A phenylalanine on a helix is the landmark of this site: a broad aromatic ring with an arginine beside it and a glutamate one turn away on either side. It belongs to a thioredoxin-like protein from Pseudomonadota, and the sequence here may be just one domain of that protein. The binder is a nanobody (VHH). Every structure and binding effect described below is computed, not measured.

Target sequence: MHRKLLPALVMAATAFSPALATAAELLMLEQPGCAWCARFNAEIAPAWPKTDEGRRAPLRRVDITMPWPEDLVDVRKERFTPTFVLMEDGKEVGRLIGYVGDEFFWFRIGELLSKLPADDS

Starting nanobody: DVQLVESGGGLVQAGGSLRLSCAASGFTLSKYSLYWGRQAPGKGREWVSGILNDGDRKAYASSVKGRFTISRDNAKNTLYLQMNNLKPEDTALYYCAKSEWIGDVLQFYWGQGTQVTVSS

Predicted starting complex, target first:
Amino acid sequence: MHRKLLPALVMAATAFSPALATAAELLMLEQPGCAWCARFNAEIAPAWPKTDEGRRAPLRRVDITMPWPEDLVDVRKERFTPTFVLMEDGKEVGRLIGYVGDEFFWFRIGELLSKLPADDS
Amino acid sequence: DVQLVESGGGLVQAGGSLRLSCAASGFTLSKYSLYWGRQAPGKGREWVSGILNDGDRKAYASSVKGRFTISRDNAKNTLYLQMNNLKPEDTALYYCAKSEWIGDVLQFYWGQGTQVTVSS
């Protein structure tokens, strides 16, 4: 009985890339039964990770009816959902309250992302 | 003394066209995202179109998409709204605006407005 074991060590040593080190994320403050949240989930969310915007600021969902995550204790709570909060290095850069359709969302998110430092280009 | 001054409004028949202008003074247009909004009689103000300060991205309300075109001329420090195939429901006072981040709050600065009246 002999098992060929691949060394698991090989995979861990090459994962680090400083060029991919962005600390931005987009919080989506949401709650169950939110109709405009459902509309965002249908119109934007499936494409978000495939866009430059979504790759720069990955979406993180926060249910406002649950206890806040400890890393977000300094983020101002908001009762209107959806609310989008842009975070950079753990600090709030700005926010969008509400969702009224896809074209205005893309425009407003572009304004919000313009507050981030430019990537190297 | 930031100012935004709209012009080019007027009376036009349905199906007609108008071009609105928004002359900016006291600031450089190319540094700000810019908007057109409108307020019809008895209604709240609604946004119509926006253009990002990168010059490439534009947004339109669904009611005007395909009929209105936002543009700007940075050399003239002027924002434009070309309005084609106008309808009576486009009758409103039209405002331009710039936006600016004050901390984490997006602040809007509006002009005085120019009246557009579309007769049937």

Numbering runs sequentially along each chain, without an antibody scheme. The phenylalanine is the target's F107, and the starting nanobody meets it with Y35 from the CDR1 loop and L52 and A59 from CDR2. The binder's Y35 and S99 hydrogen-bond to target E111, while W101 in CDR3 lies against target L112 and K115. The framework takes part too, with W47 on target F104 and K65 in a salt bridge with target E103.

Substitutions are always in the nanobody. Each variant is built from the incumbent, the best design so far, and compared with it.

## Position 58

K58T is predicted to be harmful. The original lysine, in CDR2, has no lasting contact with the target, and the model cannot place the variant with confidence, so the contacts offer no explanation. The starting design remains the incumbent.

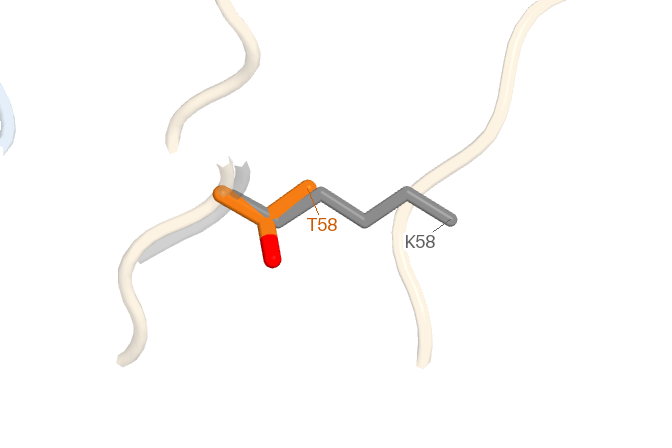
K58T is laid onto the earlier pose with no target residue near enough to draw; close-ups show old side chains in gray, new ones in orange and target residues in blue. These views use one predicted model apiece and draw its polar contacts as dashes; only those that persist from model to model count as bonds in the text.

## Positions 33, 52 and 104

S33V/L52N/D104G is predicted to bind more tightly and becomes the incumbent. In CDR1, valine keeps the serine's contact with target E111 and also reaches F107, while the asparagine at 52 largely lets go of that ring. In CDR3, the aspartate only grazes target V93, whereas the glycine forms a backbone-to-backbone hydrogen bond with target R95. The binder's G103 loses its bond to target K115.

Glycine's flexibility may help the loop approach the target's strand, but the three substitutions arrive together and none can take the credit alone.

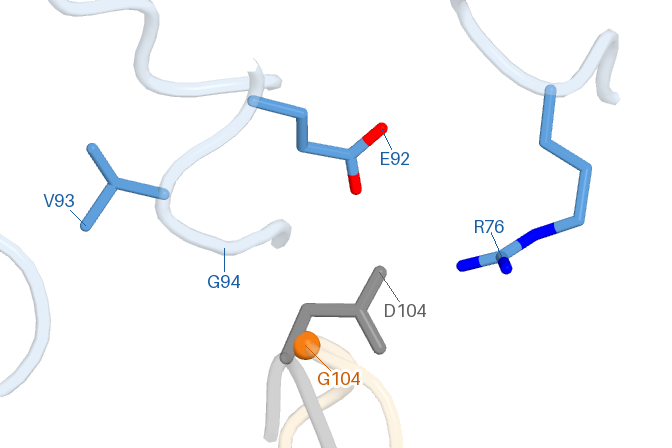
D104G is shown with target R76, E92, V93 and G94.

## Positions 33 and 105

With V33T/V105T, predicted affinity increases greatly, and both substitutions carry forward. Threonine is shaped much like valine, with a hydroxyl in place of one methyl. At 33 it still rests on target F107 and now hydrogen-bonds to E111, a sensible match for a spot between a ring and a carboxylate. At 105 in CDR3, packing against target R95 gives way to faint contact with R76, R95 and I97. The binder's Y35 also settles against target R108.

The new hydrogen bond is an appealing explanation, though neither substitution is tested alone.

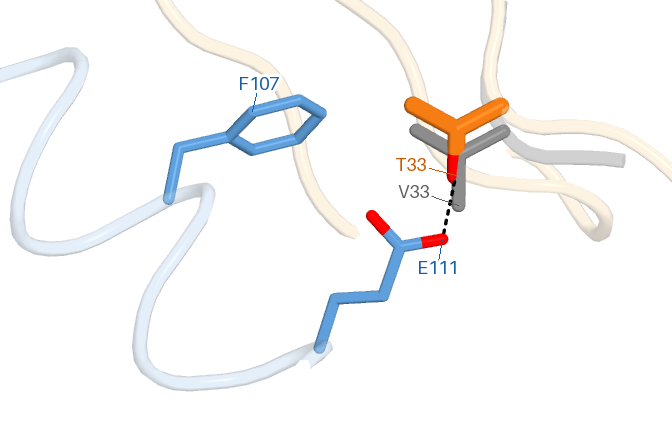
V33T is shown with target F107 and E111.

## Positions 52, 104 and 105

N52S/G104N/T105V is much less likely to bind, by the model, and is dropped. Position 52 only brushes target F107 either way. N104 lies against target E92 and V93 but lacks the glycine's backbone bond to R95, and V105 finds no stable contact.

The polar contacts on the helix also rearrange. The binder's T33 loses its bond to target E111, which pairs with binder Y35 and S99 instead, and Y35 gives up its bond to target R108. The cost could come from the strand, the helix or both.

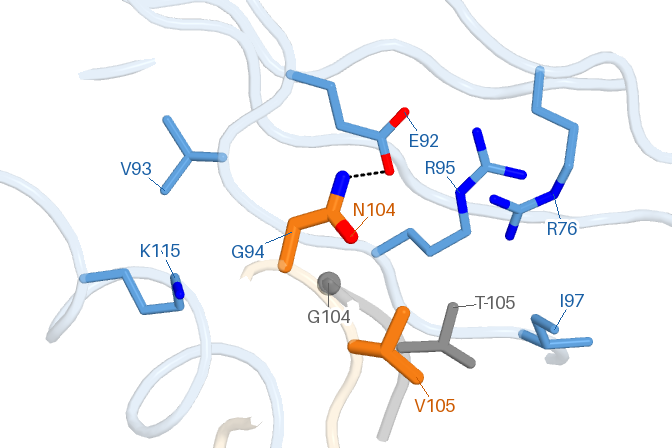
G104N and T105V are shown with target residues including E92, V93, R95 and I97.

## Positions 35 and 51

The predicted effect of Y35L/I51V is strongly negative, so the incumbent stays. The tyrosine spans target F104, F107 and R108 and hydrogen-bonds to R108. Leucine, shorter and without a hydroxyl, keeps only F107. Position 51 in CDR2 hardly reaches target F107 before or after, which makes the lost tyrosine the likelier cause, although this pair does not isolate it.

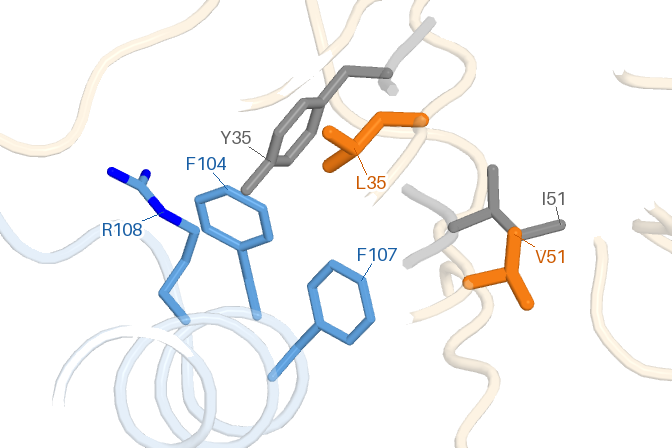
Y35L and I51V are shown with target F104, F107 and R108.

## Aspartate at 106

L106D is predicted to be helpful and gives a new incumbent. The leucine, in CDR3, rests against target L96 and R108. The aspartate forms a salt bridge with R108, touches L112 and makes a main-chain hydrogen bond with the backbone of target V93. Giving the arginine an oppositely charged partner plausibly contributes to the gain.

The nanobody also shifts its pose, bringing framework W47 onto target L96 and A61 onto target V100, while T33 adds packing against target E111. One substitution can alter contacts across an interface.

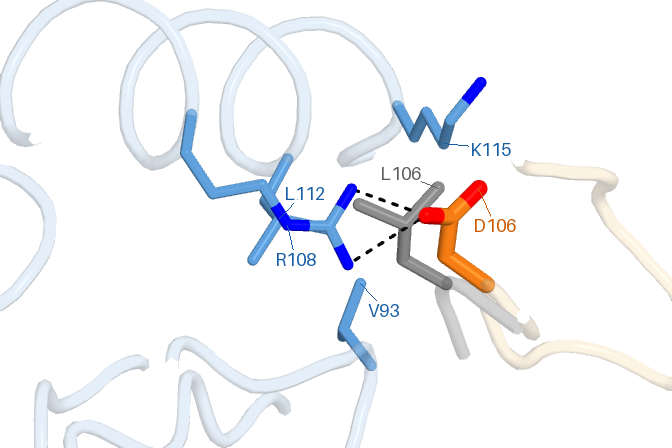
L106D is shown with target V93, R108, L112 and K115, the old binder laid onto the new pose.

## Position 52

N52D is predicted to be harmless but brings no gain, so N52 stays. Both side chains only skim target F107, and such a marginal contact may be why the added charge matters so little.

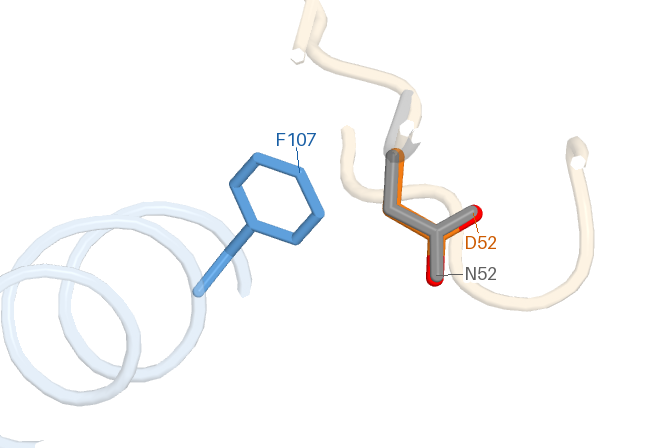
N52D is shown beside target F107.

## Positions 31 and 106

K31D/D106L is predicted to bind far more weakly and is not kept. Position 31 in CDR1 has no consistent target contact with either charge. Leucine at 106 returns to target L96 and R108, giving up the salt bridge and the backbone bond to V93. The pose moves, and the framework contacts with target L96 and V100 disappear.

Undoing the earlier gain probably explains part of the drop, but K31D may add a cost that the contacts do not reveal.

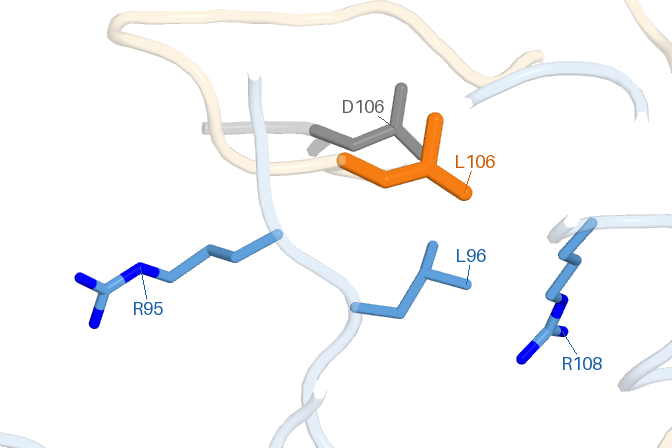
D106L is shown with target R95, L96 and R108, the old binder laid onto the new pose.

## Proline at 106

Predicted affinity decreases sharply with D106P, and the incumbent holds. Proline has no charge to offer target R108 and no backbone NH to donate to a hydrogen bond. The link to target V93 goes, leaving only glancing contact with R95 and R108. In the shifted pose, the binder's Y35 also loses its hold on target R108. New packing by W101 on target E111 and L112 evidently does not compensate.

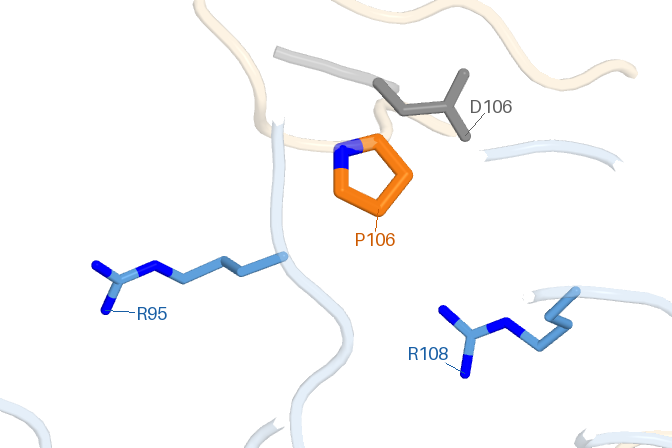
D106P is shown with target R95 and R108, the old binder laid onto the new pose.

## Positions 99 and 104

S99R/G104W is predicted to be very harmful and is discarded. In CDR3, the small S99 sits at the fringe of target R108 and E111. Arginine makes a salt bridge with E111 but also brings its positive charge close to R108. Position 104, now only lightly touching target E92 and V93, gains nothing from tryptophan's bulk.

The binder's Y35 loses its bond to target R108, and the framework leaves target L96 and V100. Repulsion or crowding may outweigh the new salt bridge, so it is worth checking the neighbours of any intended charge partner.

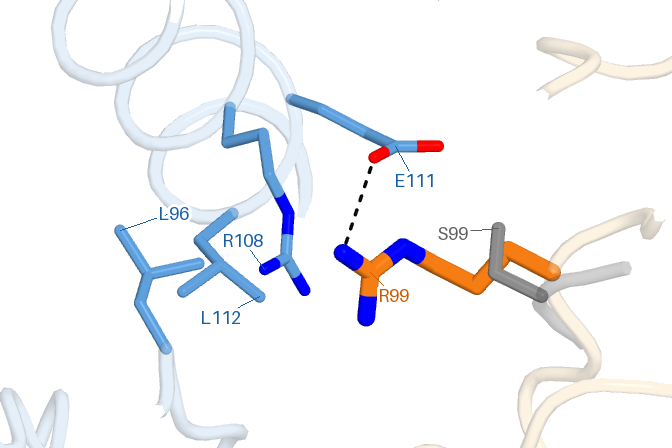
S99R is shown with target L96, R108, E111 and L112.

## Position 35

Y35F makes the nanobody much less likely to bind, by the model, so tyrosine stays. This is a clean comparison, since only the hydroxyl is removed. The ring still lies against target F104, F107 and R108, but the hydrogen bonds to R108 and E111 vanish. The pose shifts, and framework contacts with target L96 and V100 go too, including the backbone bond from binder S62. The hydroxyl appears to help set the orientation of the whole nanobody.

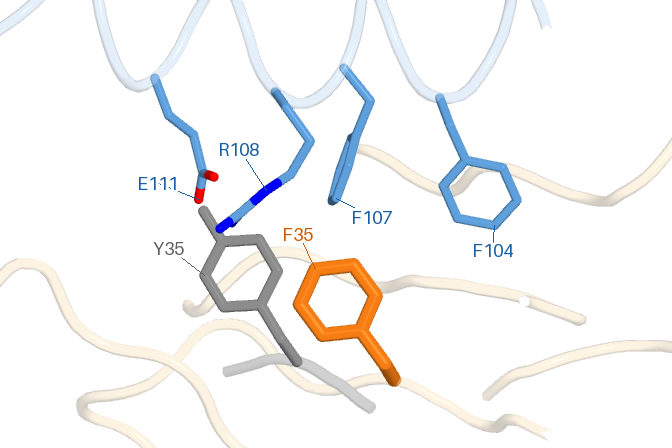
Y35F is shown with target F104, F107, R108 and E111.

## Positions 34 and 107

For L34M/Q107G, the predicted effect is large and negative, and neither is kept. These binder positions, in CDR1 and CDR3, have no persistent target contact before or after. Yet the pose changes, Y35 loses its bond to target R108, and the framework slips off target L96 and V100. The substitutions adjoin the binder's Y35 and D106, so an indirect effect on loop shape is possible, but their own contacts do not explain the result.

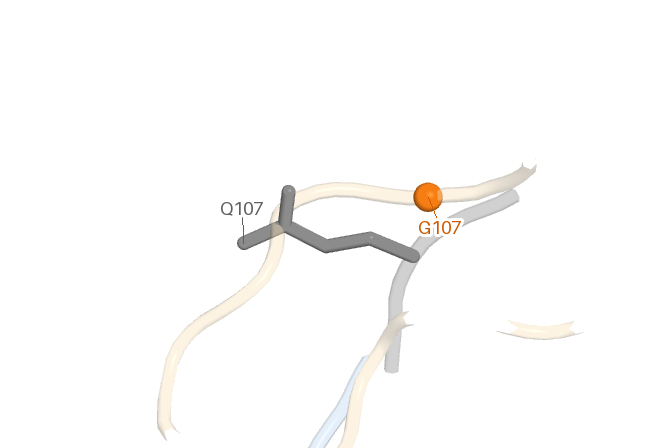
Q107G is shown with the old binder laid onto the new pose and no target residue near enough to draw.

## Positions 99 and 106

S99G/D106L is predicted to bind more weakly, leaving the incumbent in place. Glycine removes the serine's faint contacts. Leucine again lies on target L96 and R108, this time with a backbone bond to R95 in place of V93. As the pose shifts, the binder's Y35 stops packing against target R108. The missing salt bridge is a reasonable suspect, though S99G may contribute.

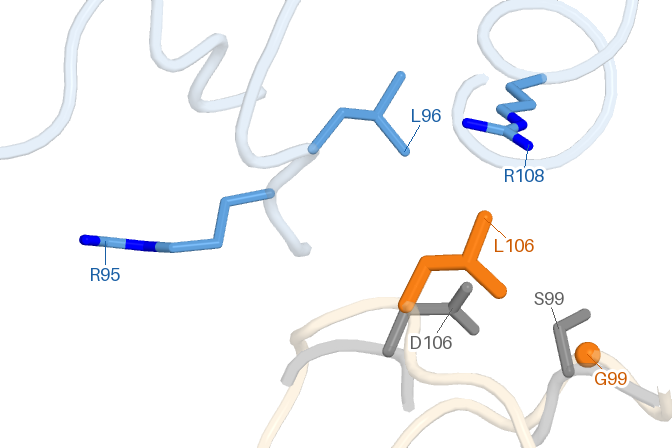
D106L and S99G are shown with target R95, L96 and R108, the old binder laid onto the new pose.

## Position 33

With T33W, predicted affinity decreases, and threonine is retained. Tryptophan covers target F107 and E111 and extends to G110, but it does not reproduce the hydrogen bond to E111. The binder's S99 picks up a bond to that glutamate, while W47 loses target L96. A small, well-placed hydroxyl seems to be worth more here than extra surface.

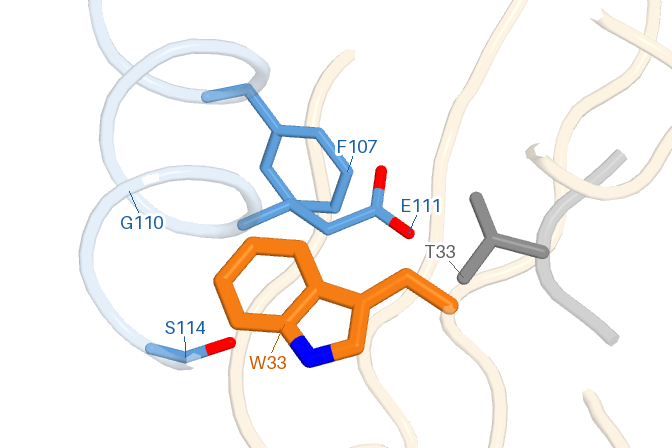
T33W is shown with target F107, G110, E111 and S114.

## Positions 53, 58 and 106

N53P/K58T/D106L is predicted to be harmful and is set aside. The CDR2 substitutions change little locally: 53 has no regular contact, and 58 just grazes target F107 in either form. At 106, the salt bridge and backbone bond again give way to packing on target L96 and R108, and the shifted framework loses L96 and V100. This fits the other leucine variants, although K58T was also unfavorable alone in the starting design.

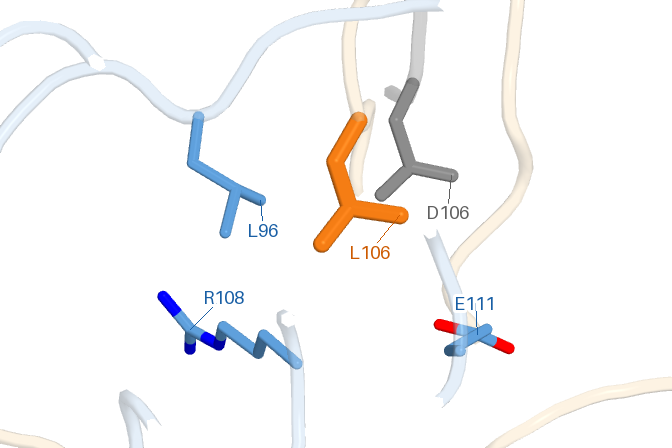
D106L is shown with target L96, R108 and E111, the old binder laid onto the new pose.

## Positions 51 and 106

By the model, I51L/D106Q is less likely to bind, so the incumbent stands. Position 51 remains at the edge of target F107. Glutamine at 106 hydrogen-bonds to target R108, but it is neutral and longer than aspartate, and the contacts with V93 and L112 are lost. The pose moves and the binder's Y35 disengages from target R108. This suggests that polarity alone does not replace the aspartate, with the caveat that I51L is also present.

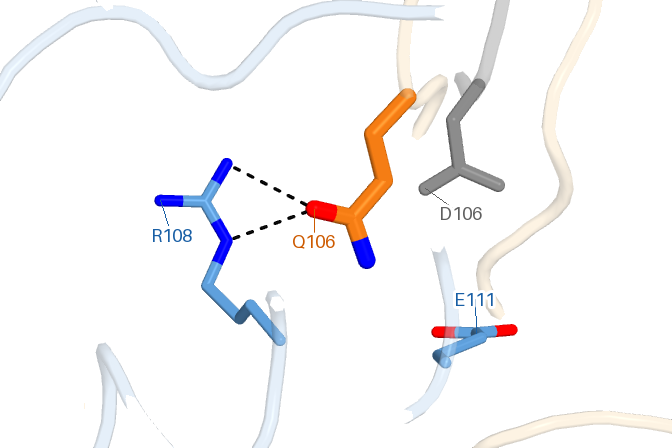
D106Q is shown with target R108 and E111, the old binder laid onto the new pose.

## Positions 35, 99 and 106

The predicted effect of Y35L/S99D/D106W is negative, and it is not adopted. D99 takes over the salt bridge to target R108, while W106 keeps the backbone bond to target V93 and packs against V93, L112 and K115. Leucine at 35, however, touches only target F104 and makes none of the tyrosine's hydrogen bonds. That loss could mask a workable CDR3 arrangement, but this variant cannot separate the effects.

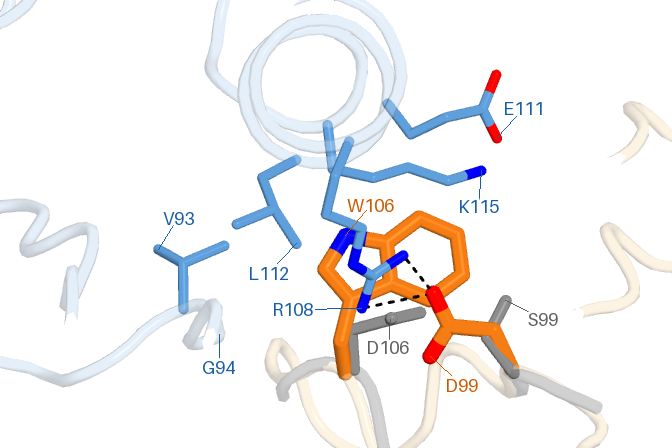
D106W and S99D are shown with target V93, G94, R108, E111, L112 and K115.

## What the target wants

The best design overall is the incumbent produced by L106D. It differs from the start by S33T/L52N/D104G/V105T/L106D, has a confidently modelled interface and is predicted to bind far more tightly.

Final nanobody: DVQLVESGGGLVQAGGSLRLSCAASGFTLSKYTLYWGRQAPGKGREWVSGINNDGDRKAYASSVKGRFTISRDNAKNTLYLQMNNLKPEDTALYYCAKSEWIGGTDQFYWGQGTQVTVSS

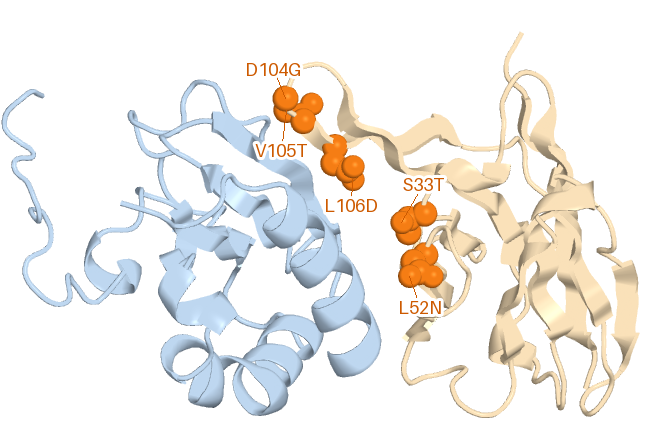
The final complex is shown with the target in pale blue, the binder in pale orange and the side chains that differ from the start as orange spheres.

The predictions favor a binder that covers the target's F104 and F107 while giving R108 and E111 polar partners. Tyrosine at binder position 35 does both, and its hydroxyl matters greatly. Position 33 favors threonine, which touches target F107 and bonds to E111. Position 106 favors aspartate, with its charge on target R108 and its backbone paired with V93. Single substitutions support all three choices, whereas the binder's G104 and T105 are supported only in combinations, and 52 accepts asparagine or aspartate.

Other contacts are present in the model but untested by substitution. The binder's W47 lies on target L96 and F104, its A61 and S62 meet target V100, its K65 pairs with target E103, and its W101 rests on target V93 and K115.

The predictions argue against removing the hydroxyl at 35, putting tryptophan at 33, replacing the aspartate at 106 with proline or the other neutral residues tried, and probably placing a positive charge beside target R108. Even positions with no direct contact deserve care, since changing them can alter the modelled pose.